The starting design was a nanobody directed at ribulose-phosphate 3-epimerase from a candidate-phyla bacterium.

Target: MVSICPTVTTDNPATYRLQIEQTLGYAHRLHIDLSDGIFTNNKLIDIDEVWWPGGVRADLHVMYADPFEHAQALIALQPQLVIVHAEAEGDFGAFADRLRHHGIEAGVALLPQTPVSAIAPALDLIDHVLIFSGNLGHFGGLADLKLLEKVQEVRRLKPTVEIGWDGGVNDQNAKTLADAGVDVLNVGGFLHGAQDPTAAYYALQAAVTGQAAAQQSPTQSRTTEDEQDEFPWKPLDDDEDGLF

Starting nanobody: EVQLVESGGGLVQPGGSLRLSCAASGRTDSTYLEAWFRQAPGQEREFVAGINLSGGFILYADSVRGRFTNSRDNSKNTLYLQMNSLRAEDTAVYYCAAGTSKSALLMVLPDAYDYWGQGTLVTVSS

The predicted pose of the binder on its target:
């Protein structure tokens, strides 16, 4: 069964809270983006500002140049999954062993230009392969469906590995991605930019299960999410009282 | 600049053993990946074994796992490839490579390597 995971992508703790709040009605698994401003052009939320609701599982997508120097802090958050980039510095083998000792799955993300052959000899250490099609360090990007060749290659090399996709997921391509063998669809702009994010979530869920899209919500009148891929996320009115 | 010189190649019967050496000189303190690649006639250069010098993480191609052992003598700046149980399909020119990349996972890619040796021929024939 394909998982639909909303992303959390921001450098601002207040916006972080708002993005989390928009997921509370439906999300069971989150994809939280971290960036050091070195691996990507822009820094995202600091590790010490990361949190998520009880009863929800978190995947940390760590876009750091040297993520392994942060292993203790990442482990202390107790996420389900930590994903680092194949292009990142450090000893992935030692890092994956340490994650496994603490019950945390280890994942590797591939930038579009990085071939699956880079991770083939290490696949026994990898619980999750993330195919990155997005705009590094930002919401969204465009889904480059040529990258589905990587999904096929990973599945051939390790049939049991979980495969995620990050970048450009929307209701027009979600079924294509799922049918191609993607297990986890990480969705940013399509959900956070929707007039009704909960309705947008169930539209994606219906699309990947093969249910007909003939039942349109009367409130779904917005443009395609591809045109709204850029960040920052639009905050709610920030005159709200600070309950925390 | 880093210079790499391979040695130890030769003719050997199937089932035999050889030990290849790759002596590194020059600015070797700036390289973090070292590897063996091989190229048979008419074939693309393929990864054989590599080591990340920061943590000692070693990878092997599936075709050589269990038969070849990659090791390093840091005092001599020399990378070794112990090749046991040699087969005809192991016949190739073997190249030593060194790279400035710090990524352990990219070690299988030739593009991760900035310096290459001239190669040493290994022939496995009865």
């Amino acid at each position: 069964m394909v998982s639909i995971c909303p992303t959390v992508t921001t450098d601002n703790p207040a916006t972080y809270r708002l993005q989390i709040e928009q997921t509370l009605g439906y999300a069971h698994r989150l994809h939280i983006d971290l960036s050091d401003g070195i691996f990507t052009n822009n820094k995202l939320i600091d590790i010490d500002e990361v949190w998520w609701p009880g009863g929800v599982r978190a995947d940390l997508h760590v876009m750091y140049a040297d993520p392994f120097e942060h292993a203790q802090a990442l482990i202390a958050l107790q996420p389900q999954l930590v994903i680092v980039h194949a292009e990142a510095e450090g000893d992935f083998g030692a890092f994956a062993d340490r994650l496994r000792h603490h019950g945390i799955e280890a994942g590797v993300a591939l930038l579009p230009q990085t071939p699956v052959s880079a991770i083939a000899p290490a696949l026994d250490l990898i619980d999750h392969v993330l195919i990155f099609s997005g705009n590094l360090g930002h919401f969204g990007g465009l889904a480059d469906l040529k990258l589905l060749e990587k999904v096929q290659e990973v599945r051939r090399l390790k049939p049991t590995v979980e495969i995620g996709w990050d970048g450009g997921v929307n209701d027009q391509n979600a079924k294509t991605l799922a049918d191609a063998g993607v297990d986890v669809l990480n969705v940013g702009g399509f959900l956070h930019g929707a007039q009704d994010p909960t309705a947008a979530y169930y539209a994606l869920q219906a699309a990947v299960t093969g249910q007909a899209a003939a039942q349109q919500s009367p409130t779904q009148s917005r443009t395609t999410e591809d045109e709204q891929d850029e960040f920052p996320w639009k905050p709610l009115d920030d005159d709200e009282d600070g309950l925390f | 600049e880093v210079q790499l010189v391979e040695s130890g190649g030769g003719l050997v019967q199937p089932g035999g053993s050889l030990r290849l050496s790759c002596a590194a000189s020059g600015r070797t303190d700036s390289t973090y990946l070292e590897a063996w690649f091989r190229q048979a006639p008419g074939q693309e250069r393929e990864f054989v074994a590599g080591i990340n010098l920061s943590g000692g993480f070693i990878l092997y191609a599936d075709s050589v796992r269990g038969r070849f052992t990659n090791s390093r003598d840091n005092s001599k700046n020399t990378l070794y490839l112990q090749m046991n149980s040699l087969r005809a399909e192991d016949t190739a020119v073997y190249y030593c490579a060194a790279g400035t990349s710090k990524s352990a996972l990219l070690m299988v890619l030739p593009d991760a390597y900035d310096y290459w040796g001239q190669g040493t021929l290994v022939t496995v024939s009865s």

Residues are numbered sequentially along each chain, not by an antibody scheme. All structures and binding effects here were computed, and would need experiments to confirm them.

The nanobody sat mainly on its CDR3. Lys102 and Ser103 followed the target loop from Ala86 to Gly90, while Leu105 reached in among the target's Ala86, Phe92 and Val108. Leu106 lay against the same loop, and the binder's Val108 and Leu109 covered the target's Pro115, Ala118 and Pro121. From CDR2, Phe57 and Leu59 rested on the neighboring helical surface.

## Mutant 1: position 102

The first mutation was Lys102 to His. The lysine had lain against the target's Glu89, with a hydrogen bond from its backbone to that of Gly90.

The change was predicted to be very harmful, and no reliable binding pose emerged. Histidine could in principle keep the backbone bond, so the loss probably lay in the side chain: a short, mostly neutral ring is a poor substitute for a flexible, positive chain beside a glutamate.

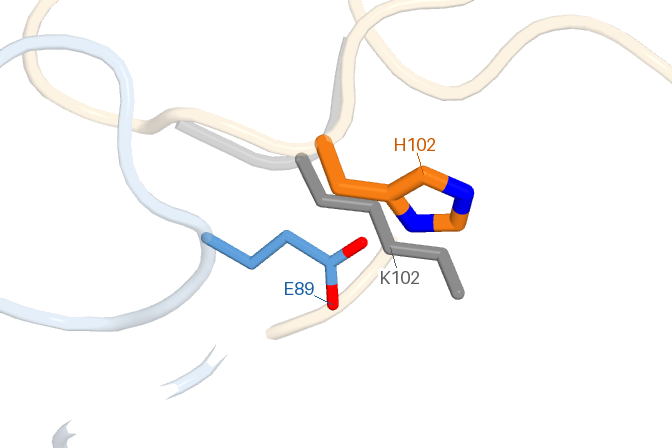
Lys102 to His beside target Glu89, with the old side chain in gray, the new one in orange and target residues in blue. Dashes in these pictures mark polar contacts in a single prediction; the discussion ignores those that don't recur across predictions.

## Mutant 2: position 109

Leu109, which rested on the target's Pro115 and Ala118, was changed to Tyr.

This was predicted to be severely harmful, leaving the nanobody without a dependable placement. Proline and alanine offer a small nonpolar surface, which may suit leucine better than a long, rigid ring with a polar tip.

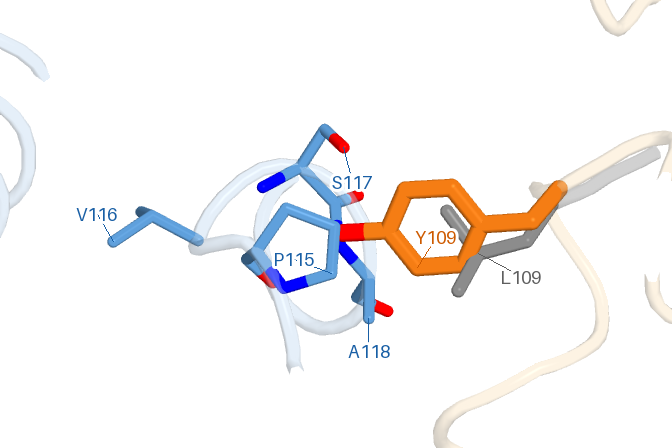
Leu109 to Tyr, overlaid on the earlier pose, with target Pro115 to Ala118.

## Mutant 3: position 105

Leu105 to Arg altered the residue nestled among the target's Ala86, Phe92 and Val108.

The predicted effect was very harmful, and the complex could not be modelled with confidence. Arginine would probably have to shed water from its charged group to enter this hydrophobic pocket, with little to compensate.

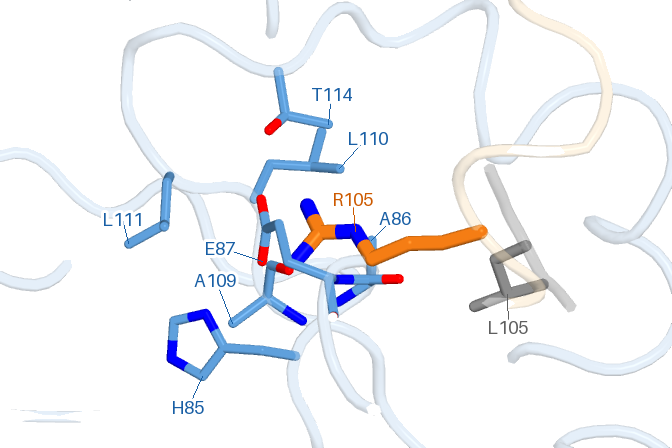
Leu105 to Arg, overlaid on the earlier pose, with target His85 to Glu87, Ala109 to Leu111 and Thr114.

## Mutant 4: position 57

In CDR2, Phe57 was changed to Leu. Its ring had covered the target's Asp91, Gly93 and Leu125.

The mutation was predicted to be helpful, and this mutant became the running best. Leu57 gave up the ring's packing but made a hydrogen bond to Asp91 through its backbone. The smaller side chain may have let CDR2 settle more comfortably against the aspartate.

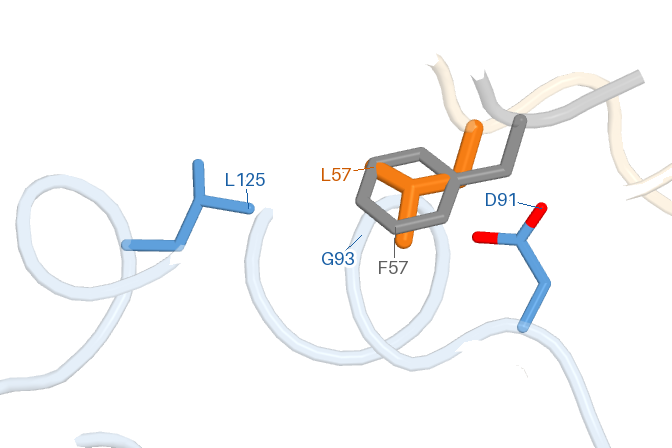
Phe57 to Leu with target Asp91, Gly93 and Leu125.

## Mutant 5: position 102

Lys102 to Tyr put a larger ring at the position that contacted the target's Glu89 and Gly90.

Like histidine, tyrosine was predicted to be very harmful and gave no credible pose. Both rings lack lysine's flexibility and dependable positive charge, either of which could matter beside this acidic loop.

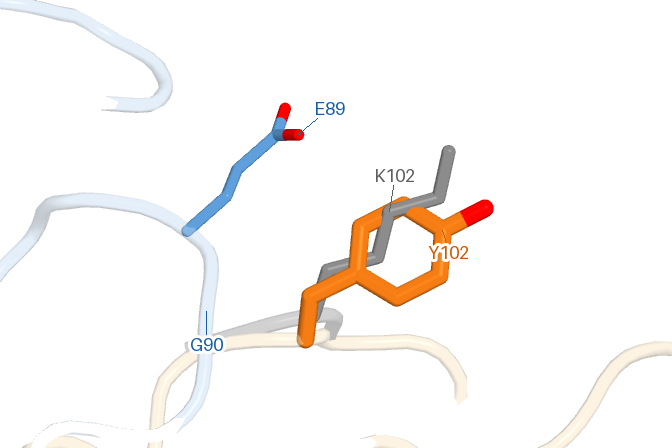
Lys102 to Tyr, overlaid on the earlier pose, with target Glu89 and Gly90.

## Mutant 6: positions 57 and 108

This mutant combined Leu57 to Phe with Val108 to Glu. Leu57 had the backbone bond to the target's Asp91, and the binder's valine lay on Ala118 and Pro121.

Together they were predicted to be highly harmful, with no trustworthy pose. Since the starting design had docked with Phe57, the glutamate was the likelier cause. It would bring a long, charged side chain against a nonpolar helix face.

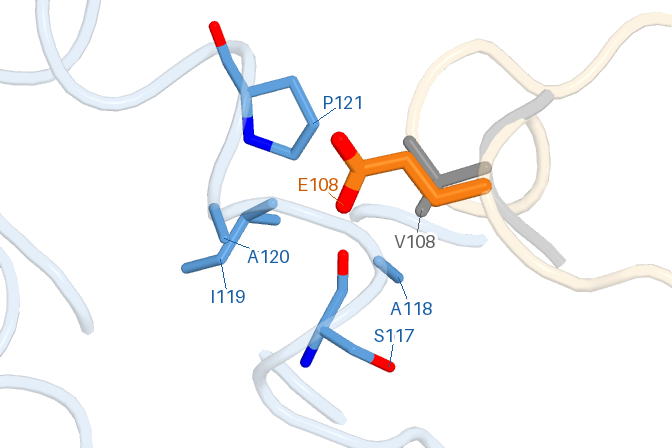
Val108 to Glu, overlaid on the earlier pose, with target Ser117 to Pro121.

## Mutant 7: position 105

Leu105 to Ile kept the size and hydrophobicity of the side chain touching the target's Ala86, Phe92 and Val108.

Even so, it was predicted to be very harmful, and the docking became uncertain. Isoleucine branches nearer the backbone than leucine does, which suggests that the pocket selects for shape as well as hydrophobicity.

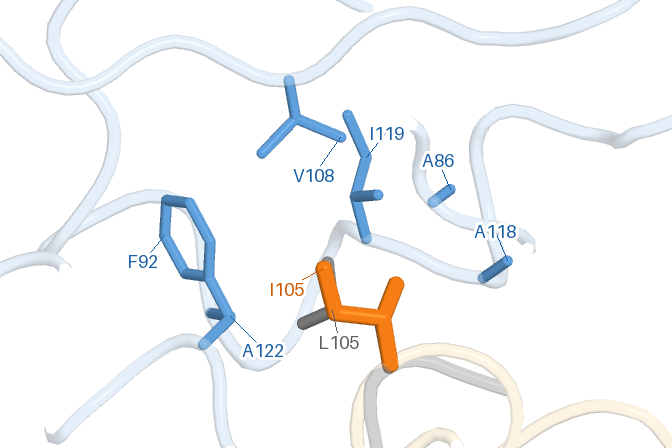
Leu105 to Ile with target Ala86, Phe92, Val108, Ala118, Ile119 and Ala122.

## Mutant 8: position 103

Ser103, hydrogen-bonded to the target backbone at Ala86 and Ala88, was changed to Asp.

Aspartate was predicted to be strongly harmful, and no convincing complex formed. Serine's hydroxyl can donate a hydrogen bond to a backbone carbonyl, which a carboxylate cannot. The negative charge may also have been unwelcome near the target's Glu87 and Glu89.

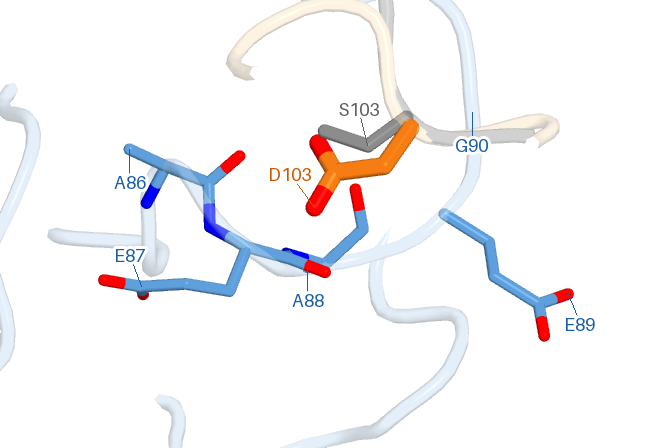
Ser103 to Asp, overlaid on the earlier pose, with target Ala86 to Gly90.

## Mutant 9: positions 56 and 105

Gly56 to Asp was paired with Leu105 to Lys. The glycine's backbone had bonded to the target's Asp91, while the leucine occupied the pocket by Phe92.

The pair was predicted to be very harmful and yielded no reliable pose. Lysine would put a charge in the pocket, as arginine had, and Asp56 might repel Asp91. Their separate contributions could not be distinguished.

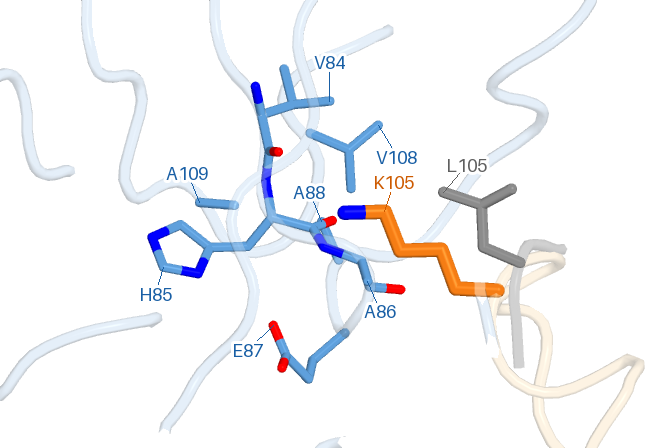
Leu105 to Lys, overlaid on the earlier pose, with target Val84 to Ala88, Val108 and Ala109.

## Mutant 10: position 102

Lys102 to His was tried again, now alongside Leu57. The lysine still met the target's Glu89 and the backbone of Gly90.

Once more the mutation was predicted to be very harmful, with the pose unresolved. The change in CDR2 had apparently not eased the dependence on lysine.

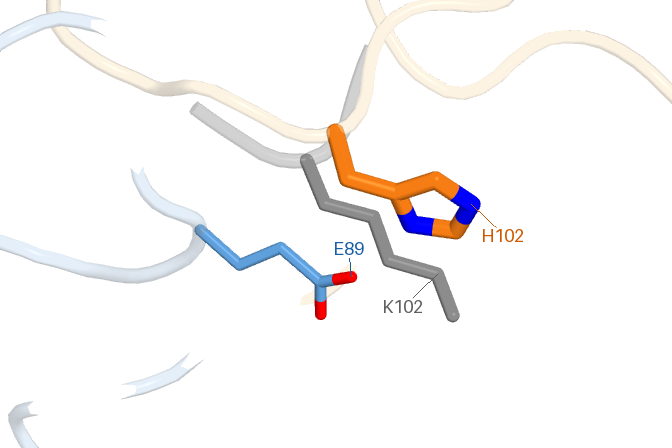
Lys102 to His with target Glu89.

## Mutant 11: positions 55 and 57

The mutations were Gly55 to Tyr and Leu57 to Asn. Gly55 had only grazed the target's Asp91, to which Leu57 made its backbone bond.

The combination was predicted to be harmless but no real gain, so the running best stood. Tyr55 lay on Gly90 and Asp91, and Asn57 both touched and hydrogen-bonded to Asp91. Elsewhere, the binder's Leu59 lost contact with target Ala122, and its Arg65 lost a hydrogen bond to the backbone of Pro121. Gains on the loop may have been offset by losses on the helix.

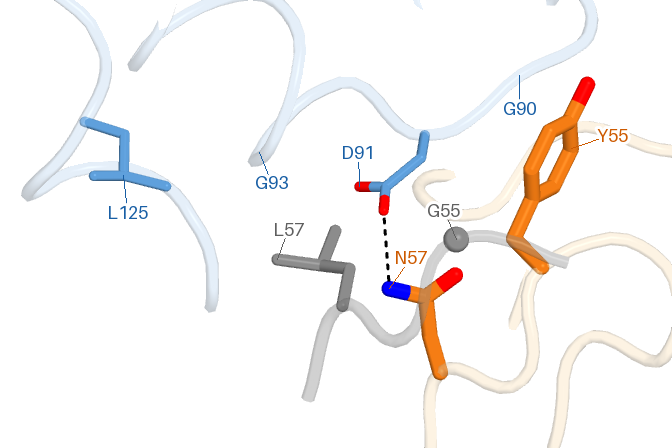
Gly55 to Tyr and Leu57 to Asn with target Gly90, Asp91, Gly93 and Leu125.

## Mutant 12: position 105

Leu105 to Val shortened the side chain held by the target's Ala86, Phe92 and Val108.

The prediction was again very harmful, without a well-defined pose. Valine shares isoleucine's early branch and has less reach than leucine, so it probably could not fill the pocket.

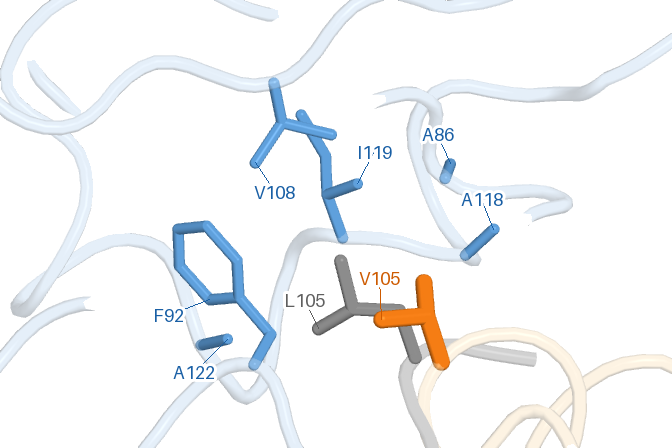
Leu105 to Val with target Ala86, Phe92, Val108, Ala118, Ile119 and Ala122.

## Mutant 13: position 108

The binder's Val108 was changed to Gly, removing the side chain that lay on the target's Ala118 and Pro121.

This was predicted to be very helpful, and the mutant became the running best. Gly108 only brushed Ser117, Ala118 and Pro121. Meanwhile Leu57 came to rest on Gly93, and Ser103 exchanged its bond to the Ala86 backbone for one to the Glu87 backbone. These contacts alone hardly explain so large a gain. Less bulk or a freer backbone may have let CDR3 seat better, which would also fit the result with glutamate.

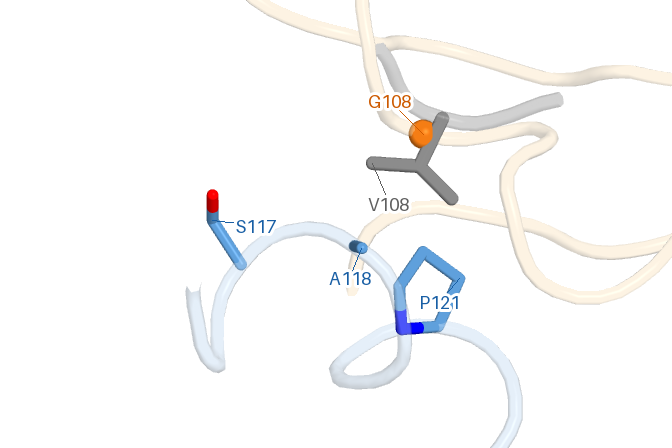
Val108 to Gly with target Ser117, Ala118 and Pro121.

## Mutant 14: positions 52 and 104

Asn52 to Tyr came with Ala104 to Ser. The asparagine had hydrogen-bonded to the target's Asp91, and the alanine had a backbone-to-backbone bond with Gly90.

The two together were predicted to be helpful and were carried into the running best. Tyr52 replaced the polar contact with packing on Gly90 and Asp91. Ser104 kept the backbone bond and added side-chain bonds to the backbone of Gly90 and Phe92. An exposed loop backbone plausibly suits both a flat ring and a small hydroxyl, but neither mutation was tested alone.

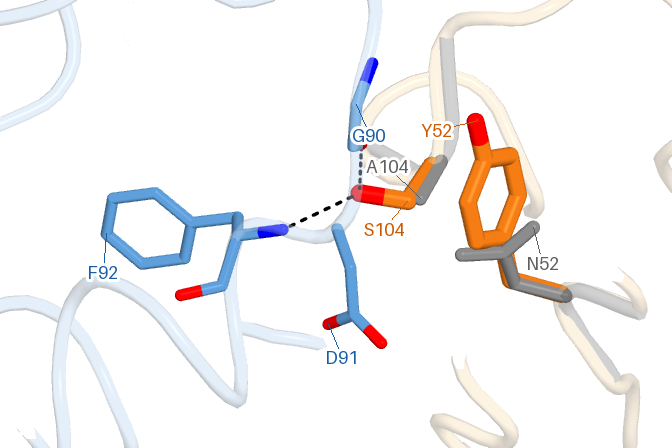
Asn52 to Tyr and Ala104 to Ser with target Gly90, Asp91 and Phe92.

## Mutant 15: position 57

Leu57, by now resting on the target's Gly93, was changed to Pro.

Proline was predicted to be harmful, and the running best was retained. It made only glancing contact with Asp91, Gly93 and Leu125, although the binder's Gly56 gained a backbone bond to Asp91. That bond probably did not make up for the lost packing and the constraint proline placed on CDR2.

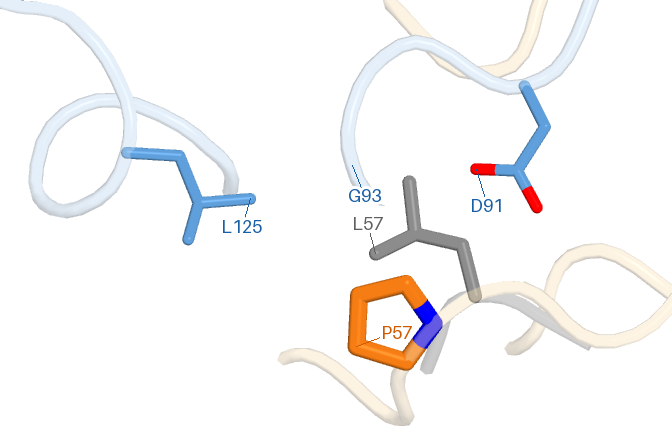
Leu57 to Pro with target Asp91, Gly93 and Leu125.

## What the target wants

The best design overall was mutant 14, which carried Asn52 to Tyr, Phe57 to Leu, Ala104 to Ser and Val108 to Gly. It was predicted to bind far better than the start, with a confidently modelled interface.

Final nanobody: EVQLVESGGGLVQPGGSLRLSCAASGRTDSTYLEAWFRQAPGQEREFVAGIYLSGGLILYADSVRGRFTNSRDNSKNTLYLQMNSLRAEDTAVYYCAAGTSKSSLLMGLPDAYDYWGQGTLVTVSS

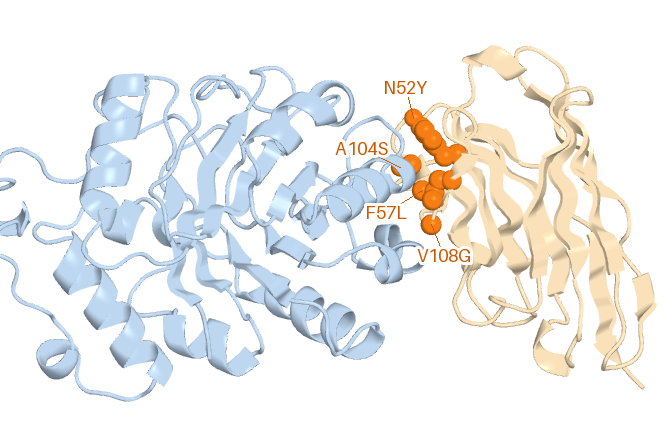
The final complex, with the target in pale blue, the binder in pale orange and the side chains that differ from the start as orange spheres.

The predictions favored a CDR3 anchored by Leu105, which in the final design met the target's Ala86, Phe92, Val108 and Ile119. Along the target's stretch from Glu87 to Phe92, they favored flexible, positive Lys102 beside Glu89 and small hydroxyls at binder positions 103 and 104 to bond with the backbone.

On the target surface from Pro115 to Ala122, the preference was for leucine at binder position 109 and glycine at 108. Framework Phe47 and CDR2 Leu59 also covered this surface, and Leu106 touched Ala86, though none of these three was varied. Near Gly90 to Gly93, the predictions favored Leu57, along with Tyr52 when paired with Ser104.

The changes to avoid, by these predictions, were charged or beta-branched residues at binder position 105, aromatic rings at 102 and 109, acidic side chains at 103 and 108, and proline at 57.